A binder to this site has to reconcile two kinds of chemistry: hydrophobic side chains, which favor burial, lie among charged ones, which need water or a polar partner. The site spans helices, strands and loops of a Phage-Barnase-EndoU-ColicinE5/D-RelE like nuclease 3 domain-containing protein from Thermaceae, and the binder was a nanobody. All structures and binding effects described here were computed, not measured.

Target sequence: MKLRSSLAIQDKIRQKHQVRLYEVAEAIRDPRRYTRRVEIEAEGTVYIIVGKTKSGRLLRVVYIAKKNGNWLKTALDAYPRDRKMYNRK

Starting nanobody: QVQLVESGGGLVQAGGSLRLSCAASGSTSSIQEMGWYRQAPGKQRELVAVIVPDLIMTYADSVEGRSTISSDNAKNTVYLQLSSLKPEDTAVYYCNARTPSRGNPYASIGYWGQGTQVTVSS

Structure prediction before any mutation:
Amino acid sequence: MKLRSSLAIQDKIRQKHQVRLYEVAEAIRDPRRYTRRVEIEAEGTVYIIVGKTKSGRLLRVVYIAKKNGNWLKTALDAYPRDRKMYNRK
Amino acid sequence: QVQLVESGGGLVQAGGSLRLSCAASGSTSSIQEMGWYRQAPGKQRELVAVIVPDLIMTYADSVEGRSTISSDNAKNTVYLQLSSLKPEDTAVYYCNARTPSRGNPYASIGYWGQGTQVTVSS
């Protein structure tokens, strides 16, 4: 899977959520990750990945699958419900 | 310590293509991301493309659709393929690598190469 980011999204997640792109990559590669398909929007399908970084930080990663590729929308610390679902796997 | 060596620059006609290479050596296992920046005379250094190998890529708007960043992790090398080159792409292109700071995992240390000149003639 290849994921694209914009400069705006990269800056947003760093400034607002203290999330670096390498952490997003680690969370996506977590073999215990939880993935769900959320909704089909006019421009594509939204997915949520909940996965752990190598440091043990649990992230919620949101991307949209469009005709021209997969685009990162946001990444932040997982919500309590995400953690519950991750731990129940 | 990380050392970066760029290659592949040169003189090319508008509409042409170049492939830039950046070989990393030293403590490469700690590299979190690598990228290409460029600086034209009288301008500030600007991002061209960044990769978290081999998963996440970010491109500047000015090169979107005309550039591809890729990596060969076995060789610790990152490539930037530029196509449909314009005179405005004339600049020194610098490779950058970022590693974690030892005292603060949310801070990073940036390493830079010496740069490779790309000149696009009209």
């Amino acid at each position: 899977m290849k994921l694209r980011s914009s400069l705006a999204i990269q800056d947003k997640i760093r400034q607002k959520h203290q999330v670096r792109l390498y952490e997003v990559a680690e969370a996506i590669r977590d073999p215990r990750r939880y993935t769900r398909r959320v909704e089909i929007e006019a421009e594509g399908t939204v997915y949520i990945i909940v996965g752990k970084t190598k440091s043990g930080r649990l992230l919620r990663v949101v991307y949209i699958a469009k005709k021209n590729g997969n685009w990162l929308k946001t990444a932040l610390d997982a919500y309590p419900r995400d953690r519950k679902m991750y731990n129940r796997k | 310590q990380v050392q970066l060596v760029e290659s592949g620059g040169g003189l090319v006609q508008a509409g042409g293509s170049l492939r830039l290479s950046c070989a990393a050596s030293g403590s490469t296992s700690s590299i979190q991301e690598m990228g290409w920046y460029r600086q034209a005379p009288g301008k500030q250094r600007e991002l061209v493309a960044v990769i978290v190998p081999d998963l996440i890529m970010t491109y500047a708007d000015s090169v979107e659709g005309r550039s591809t960043i890729s990596s060969d992790n076995a060789k610790n090398t990152v490539y930037l393929q530029l196509s449909s080159l314009k005179p405005e792409d004339t600049a020194v292109y610098y490779c950058n690598a970022r590693t974690p700071s030892r005292g603060n995992p949310y801070a990073s240390i940036g390493y830079w190469g010496q740069g490779t000149q790309v000149t696009v003639s009209s």

Numbering is sequential along each chain, not an antibody scheme. At the start, the binder's CDR2 loop paired with the target strand L3–S5 and rested against the target helix L21–R29. Each round edited the best design so far and was judged against it, and only predicted gains were carried forward.

## Round 1

Q32→R/T58→V changed a CDR1 glutamine hydrogen-bonded to target Y22, and a CDR2 threonine that lay against target S5, S6 and L7 and hydrogen-bonded to Q10. The pair gave a predicted gain and was kept.

Both hydrogen bonds disappeared, but R32 still rested on target Y22, V58 reached target L21, and binder Y59 formed a backbone hydrogen bond with target S5. Trading a hydroxyl for a methyl may suit a position beside leucine, although neither edit was tested alone.

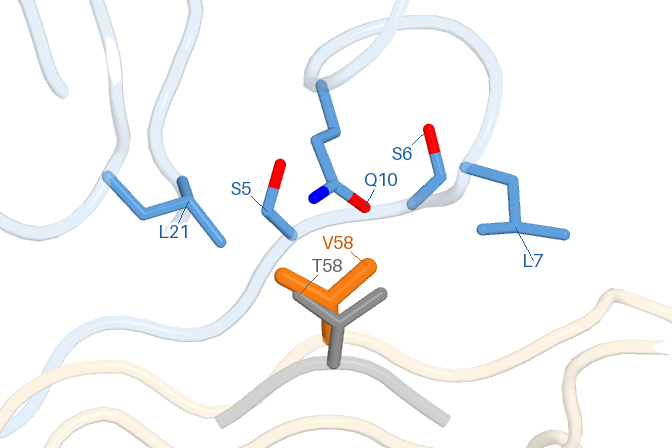
T58→V among target S5, S6, L7, Q10 and L21, with the old side chain gray, the new one orange and target residues blue. The close-ups each come from a single predicted structure, whose polar contacts are dashed; only those that persist from model to model count as bonds in the text.

## Round 2

Before D54→Y/Y106→T, binder D54 only grazed target M1, K2 and R29, while Y106 in CDR3 leaned on target S55. A large predicted loss followed.

Neither replacement made more than a glancing contact, and binder P53 lost its backbone hydrogen bond to target R29. Removing an acid near two basic residues may have hurt, as may shrinking the CDR3 side chain.

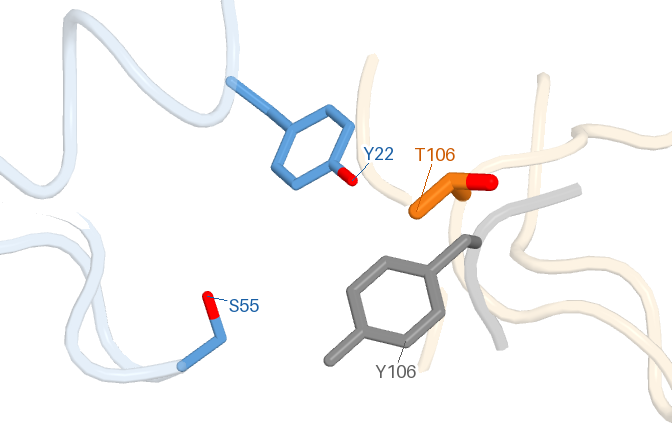
Y106→T with target Y22 and S55.

## Round 3

I56→F/M57→F placed two rings in CDR2. I56 had nestled against target L21, V24 and A25; M57 had touched target K2 and paired its backbone with L3 and S5. The predicted loss was large.

The binder shifted. F56 contacted target L3, V24 and A25, but the backbone bonds from binder positions 57 and 59 were gone. The added bulk probably disturbed the strand pairing.

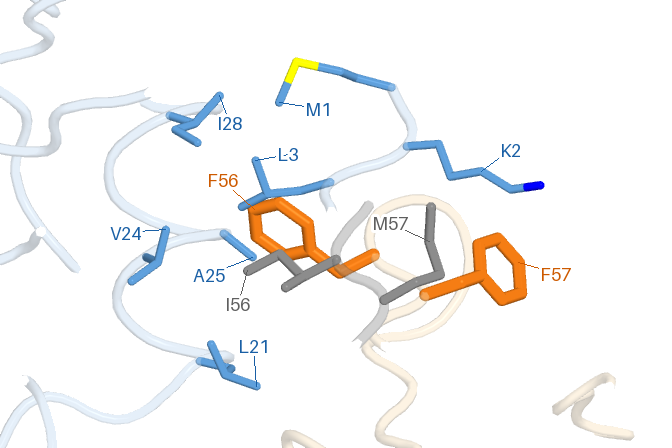
I56→F/M57→F with target K2, L3, L21, V24 and A25.

## Round 4

M57→Y alone replaced that same methionine beside target K2, L3 and S5. This was a predicted gain, and the tyrosine stayed.

Y57 retained the target K2 contact and the L3 backbone bond, though not the S5 bond. Elsewhere, binder R32 formed a salt bridge with target E26, and binder E33 hydrogen-bonded to the backbone of target L21 and Y22, perhaps outweighing the reduced pairing. Since a ring could fit at 57, F56 became the likelier culprit in round 3.

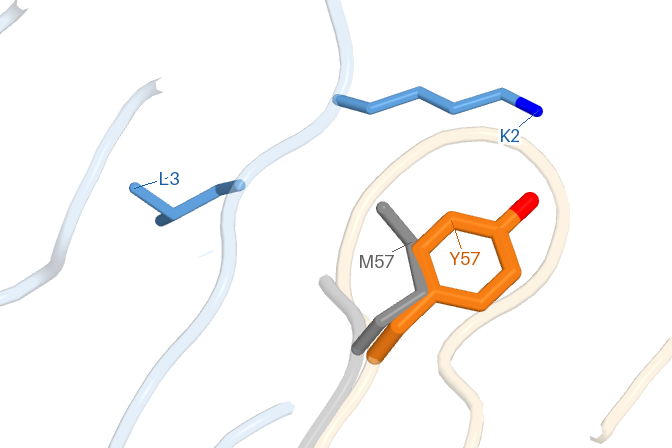
M57→Y beside target K2 and L3.

## Round 5

L55→V shortened a leucine that contacted target M1, A25 and R29 and shared a backbone bond with L3. The result was a predicted loss.

V55 kept that bond and touched target A25, I28 and R29. However, binder P53 lost its bond to target R29, and binder I56 lost contact with target L3. A shorter side chain, branched nearer the backbone, may have seated the loop less well.

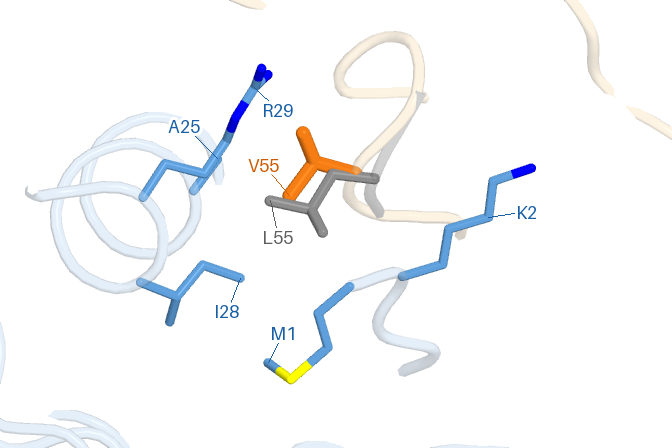
L55→V among target M1, K2, A25, I28 and R29.

## Round 6

L55→I/Y57→I altered the same leucine, along with the tyrosine lying on target K2. Together they produced a predicted loss.

I55 touched target A25 and R29 but not M1, while I57 paired with target L3 and S5 but left K2. Binder P53 again lost its bond to target R29. The resemblance to valine suggests that early branching suits position 55 poorly, though the second edit clouds the comparison.

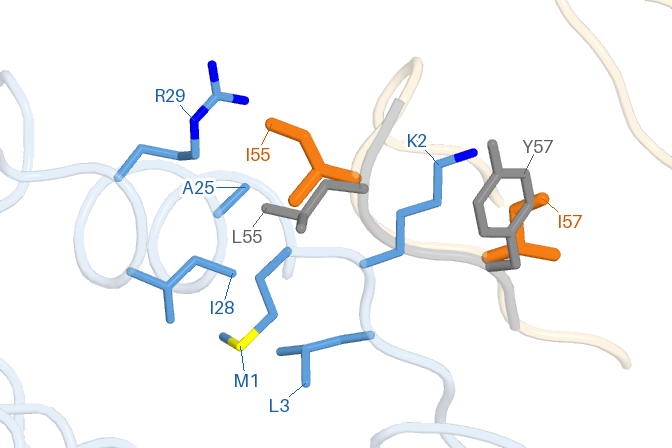
L55→I/Y57→I with target M1, K2, L3, A25, I28 and R29.

## Round 7

In L55→R/Y59→P, the outgoing leucine sat among target M1, A25 and R29, and the tyrosine merely brushed target S5 and L7. The design suffered a large predicted loss.

No reliable binding arrangement emerged, so there were no contacts to read. Arginine would bring positive charge close to target R29, and proline could distort the binder's strand.

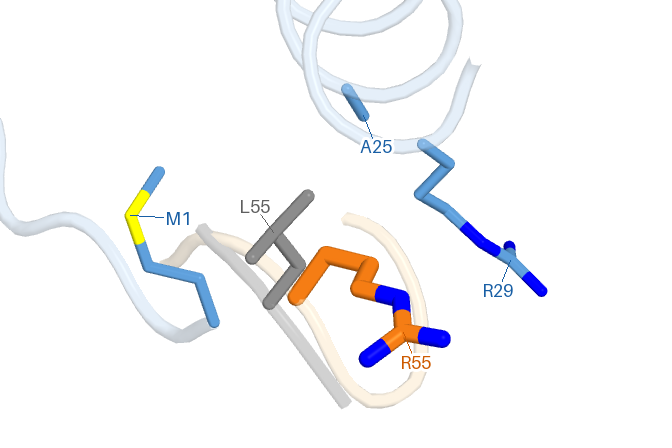
L55→R with target M1, A25 and R29.

## Round 8

D54→L/R98→I removed two charges. D54 lightly touched target M1 and R29, and R98 in CDR3 pressed against the like-charged target R20. The outcome was a predicted loss.

I98 lay on target R20 and Y22, binder E33 gained a salt bridge to target R20, and L54 only skimmed target M1. These mostly favorable-looking contacts do not explain the result, although D54 had also been removed in round 2.

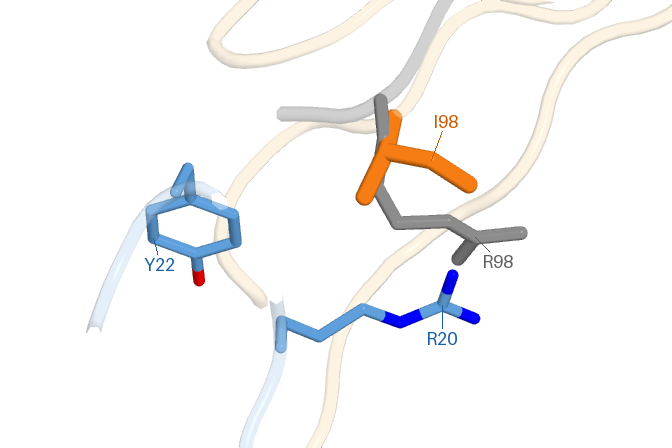
R98→I beside target R20 and Y22.

## Round 9

V50→L/L55→R enlarged a valine touching target L21 and replaced the leucine beside target M1, A25 and R29. It brought a large predicted loss.

The binder could not be placed with confidence. Because round 7 shared the arginine, charge at 55 was the likeliest cause, though it was never tested alone.

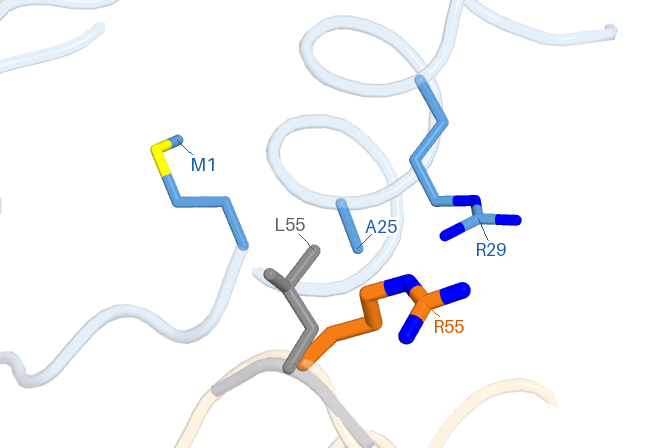
L55→R near target M1, A25 and R29.

## Round 10

I56→M/P105→R changed an isoleucine surrounded by target L3, L21, V24 and A25, and a CDR3 proline resting on target R57. The predicted loss was large.

M56 kept three of those partners but lost target A25, and R105 lay against target S55 instead. Flexible methionine may have filled the hydrophobic patch less snugly, or the new arginine may have been repelled by target R57.

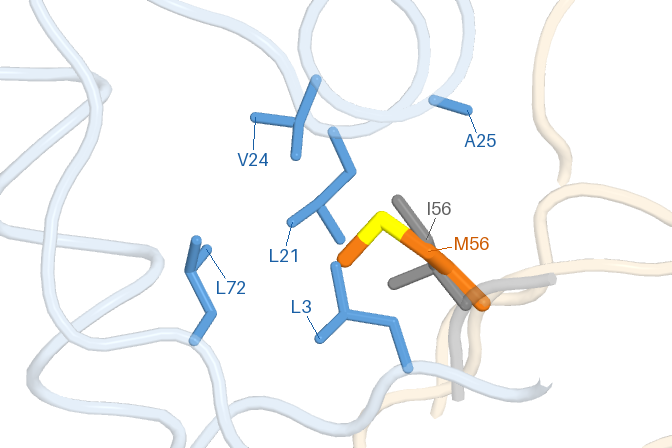
I56→M among target L3, L21, V24, A25 and L72.

## Round 11

Next came P53→L/Y57→I. P53 had offered only a backbone hydrogen bond to target R29, while Y57 touched target K2 and paired with L3. A predicted gain made this the best design so far.

L53 kept the bond and added packing against target Y22 and A25. I57 contacted target K2 and R4 and paired with both L3 and S5, and binder D54 formed a salt bridge with target K2. The polar contacts that binder R32 and E33 had gained in round 4 were lost. Better helix coverage and fuller strand pairing plausibly compensated, but neither edit can take sole credit.

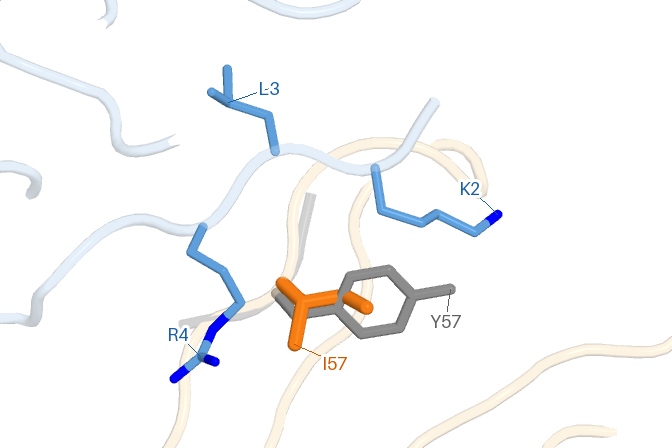
Y57→I beside target K2, L3 and R4.

## Round 12

D54→E/I56→Y lengthened the acid bridging to target K2 and put a ring where isoleucine met target L3, L21, V24 and A25. This led to a large predicted loss.

Modelling found no dependable complex. Tyrosine was probably too big for position 56, as phenylalanine had seemed to be, though the longer acid may have contributed.

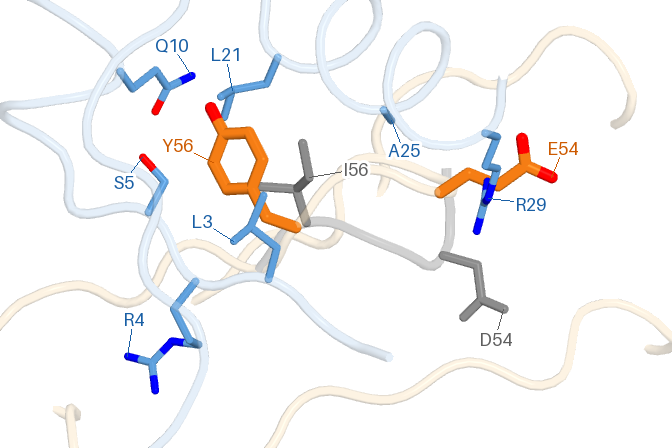
D54→E/I56→Y laid onto the earlier design's pose, with target L3, R4, S5, Q10, L21, A25 and R29.

## Round 13

Y106→W enlarged a residue that by now lay on target R20 and made a backbone hydrogen bond to it. Predicted binding was essentially unchanged, so tyrosine remained.

W106 preserved both interactions and also reached target Q18. The extra ring surface apparently added little.

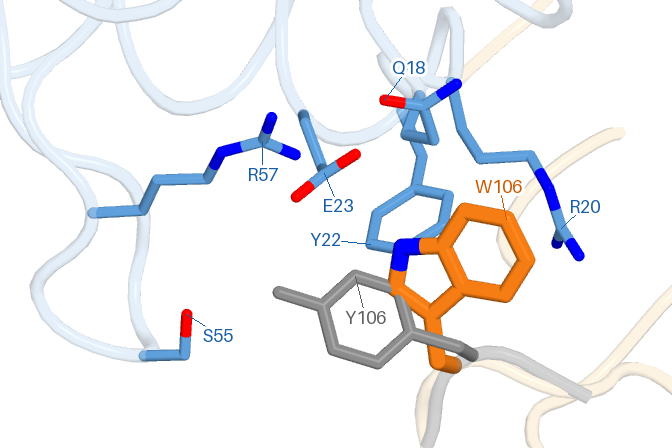
Y106→W with target Q18, R20, Y22, E23, S55 and R57.

## Round 14

L55→Q/I57→Y replaced the leucine contacting target M1, A25, I28 and R29, and the isoleucine on target K2 and R4. The combination showed a predicted loss.

Backbone pairing survived, but Q55 gave up target M1 and I28, Y57 missed target R4, and binder L53 lost its bond to target R29. Since tyrosine at 57 had served earlier, the polar amide in leucine's largely nonpolar seat was the stronger suspect.

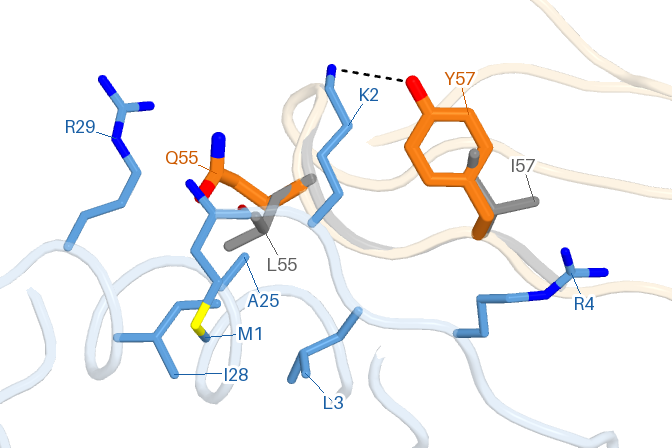
L55→Q/I57→Y with target M1, K2, R4, A25, I28 and R29.

## Round 15

Y59→S removed a ring that rested against target R4. Neither a predicted gain nor a loss resulted, and the edit was set aside.

S59 scarcely reached target S5, binder I57 lost contact with target R4, and binder Y106 picked up target E23. The ring at 59 thus seemed dispensable.

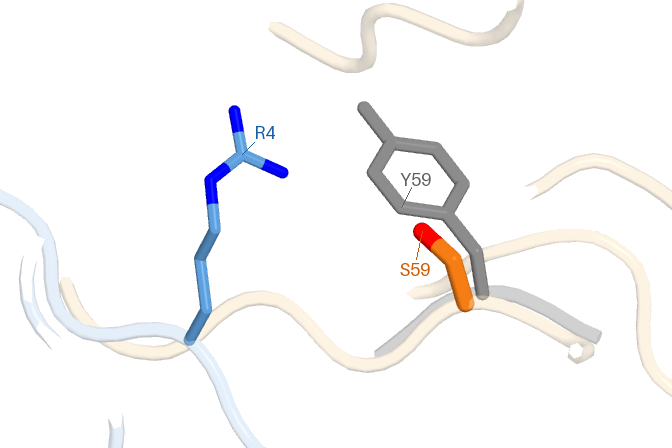
Y59→S beside target R4.

## Round 16

I57→P changed the residue that lay on target K2 and R4 and paired with L3 and S5. It caused a large predicted loss.

P57 held no stable contact, the binder moved, and its L53 lost target Y22, A25 and R29. Proline has no backbone NH to donate and restricts the chain's shape, which probably made strand pairing untenable here.

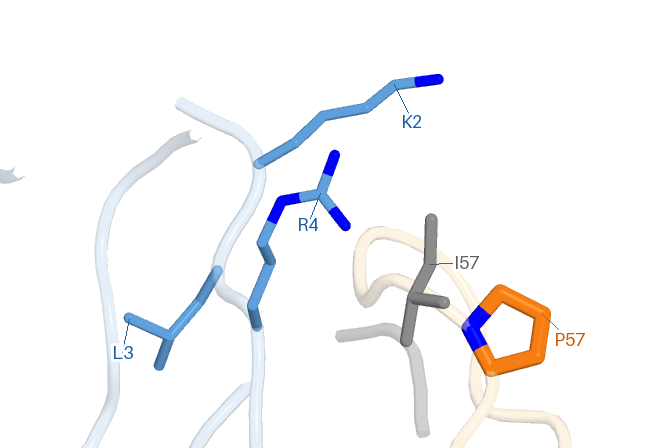
I57→P beside target K2, L3 and R4.

## What the predictions favor

The best design overall came from round 11 and differed from the start by Q32→R/P53→L/M57→I/T58→V. It showed a large predicted gain over the starting nanobody, with a confidently modelled interface.

Final sequence: QVQLVESGGGLVQAGGSLRLSCAASGSTSSIREMGWYRQAPGKQRELVAVIVLDLIIVYADSVEGRSTISSDNAKNTVYLQLSSLKPEDTAVYYCNARTPSRGNPYASIGYWGQGTQVTVSS

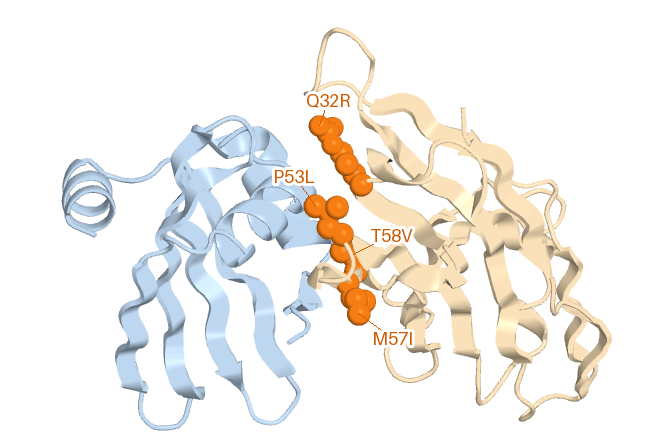
The final complex, with the target pale blue, the binder pale orange and side chains that differ from the start as orange spheres.

The predictions favor a CDR2 that pairs its backbone with target L3 and S5 while laying aliphatic side chains on the neighboring helix. On the binder, that means leucine at 55, against target A25, I28 and R29, and isoleucine at 56, against target L3, L21, V24 and A25. Position 57 can take isoleucine or tyrosine, provided its backbone still pairs. Leucine at 53, valine at 58 and arginine at 32 are favored, as is keeping aspartate at 54 near target K2, though all four rest on combined edits. Binder positions 59 and 106 allow some latitude, tolerating serine and tryptophan respectively.

The predictions argue against proline at 57 and valine at 55. Less directly, they also disfavor isoleucine, glutamine or arginine at 55, and aromatic rings or methionine at 56.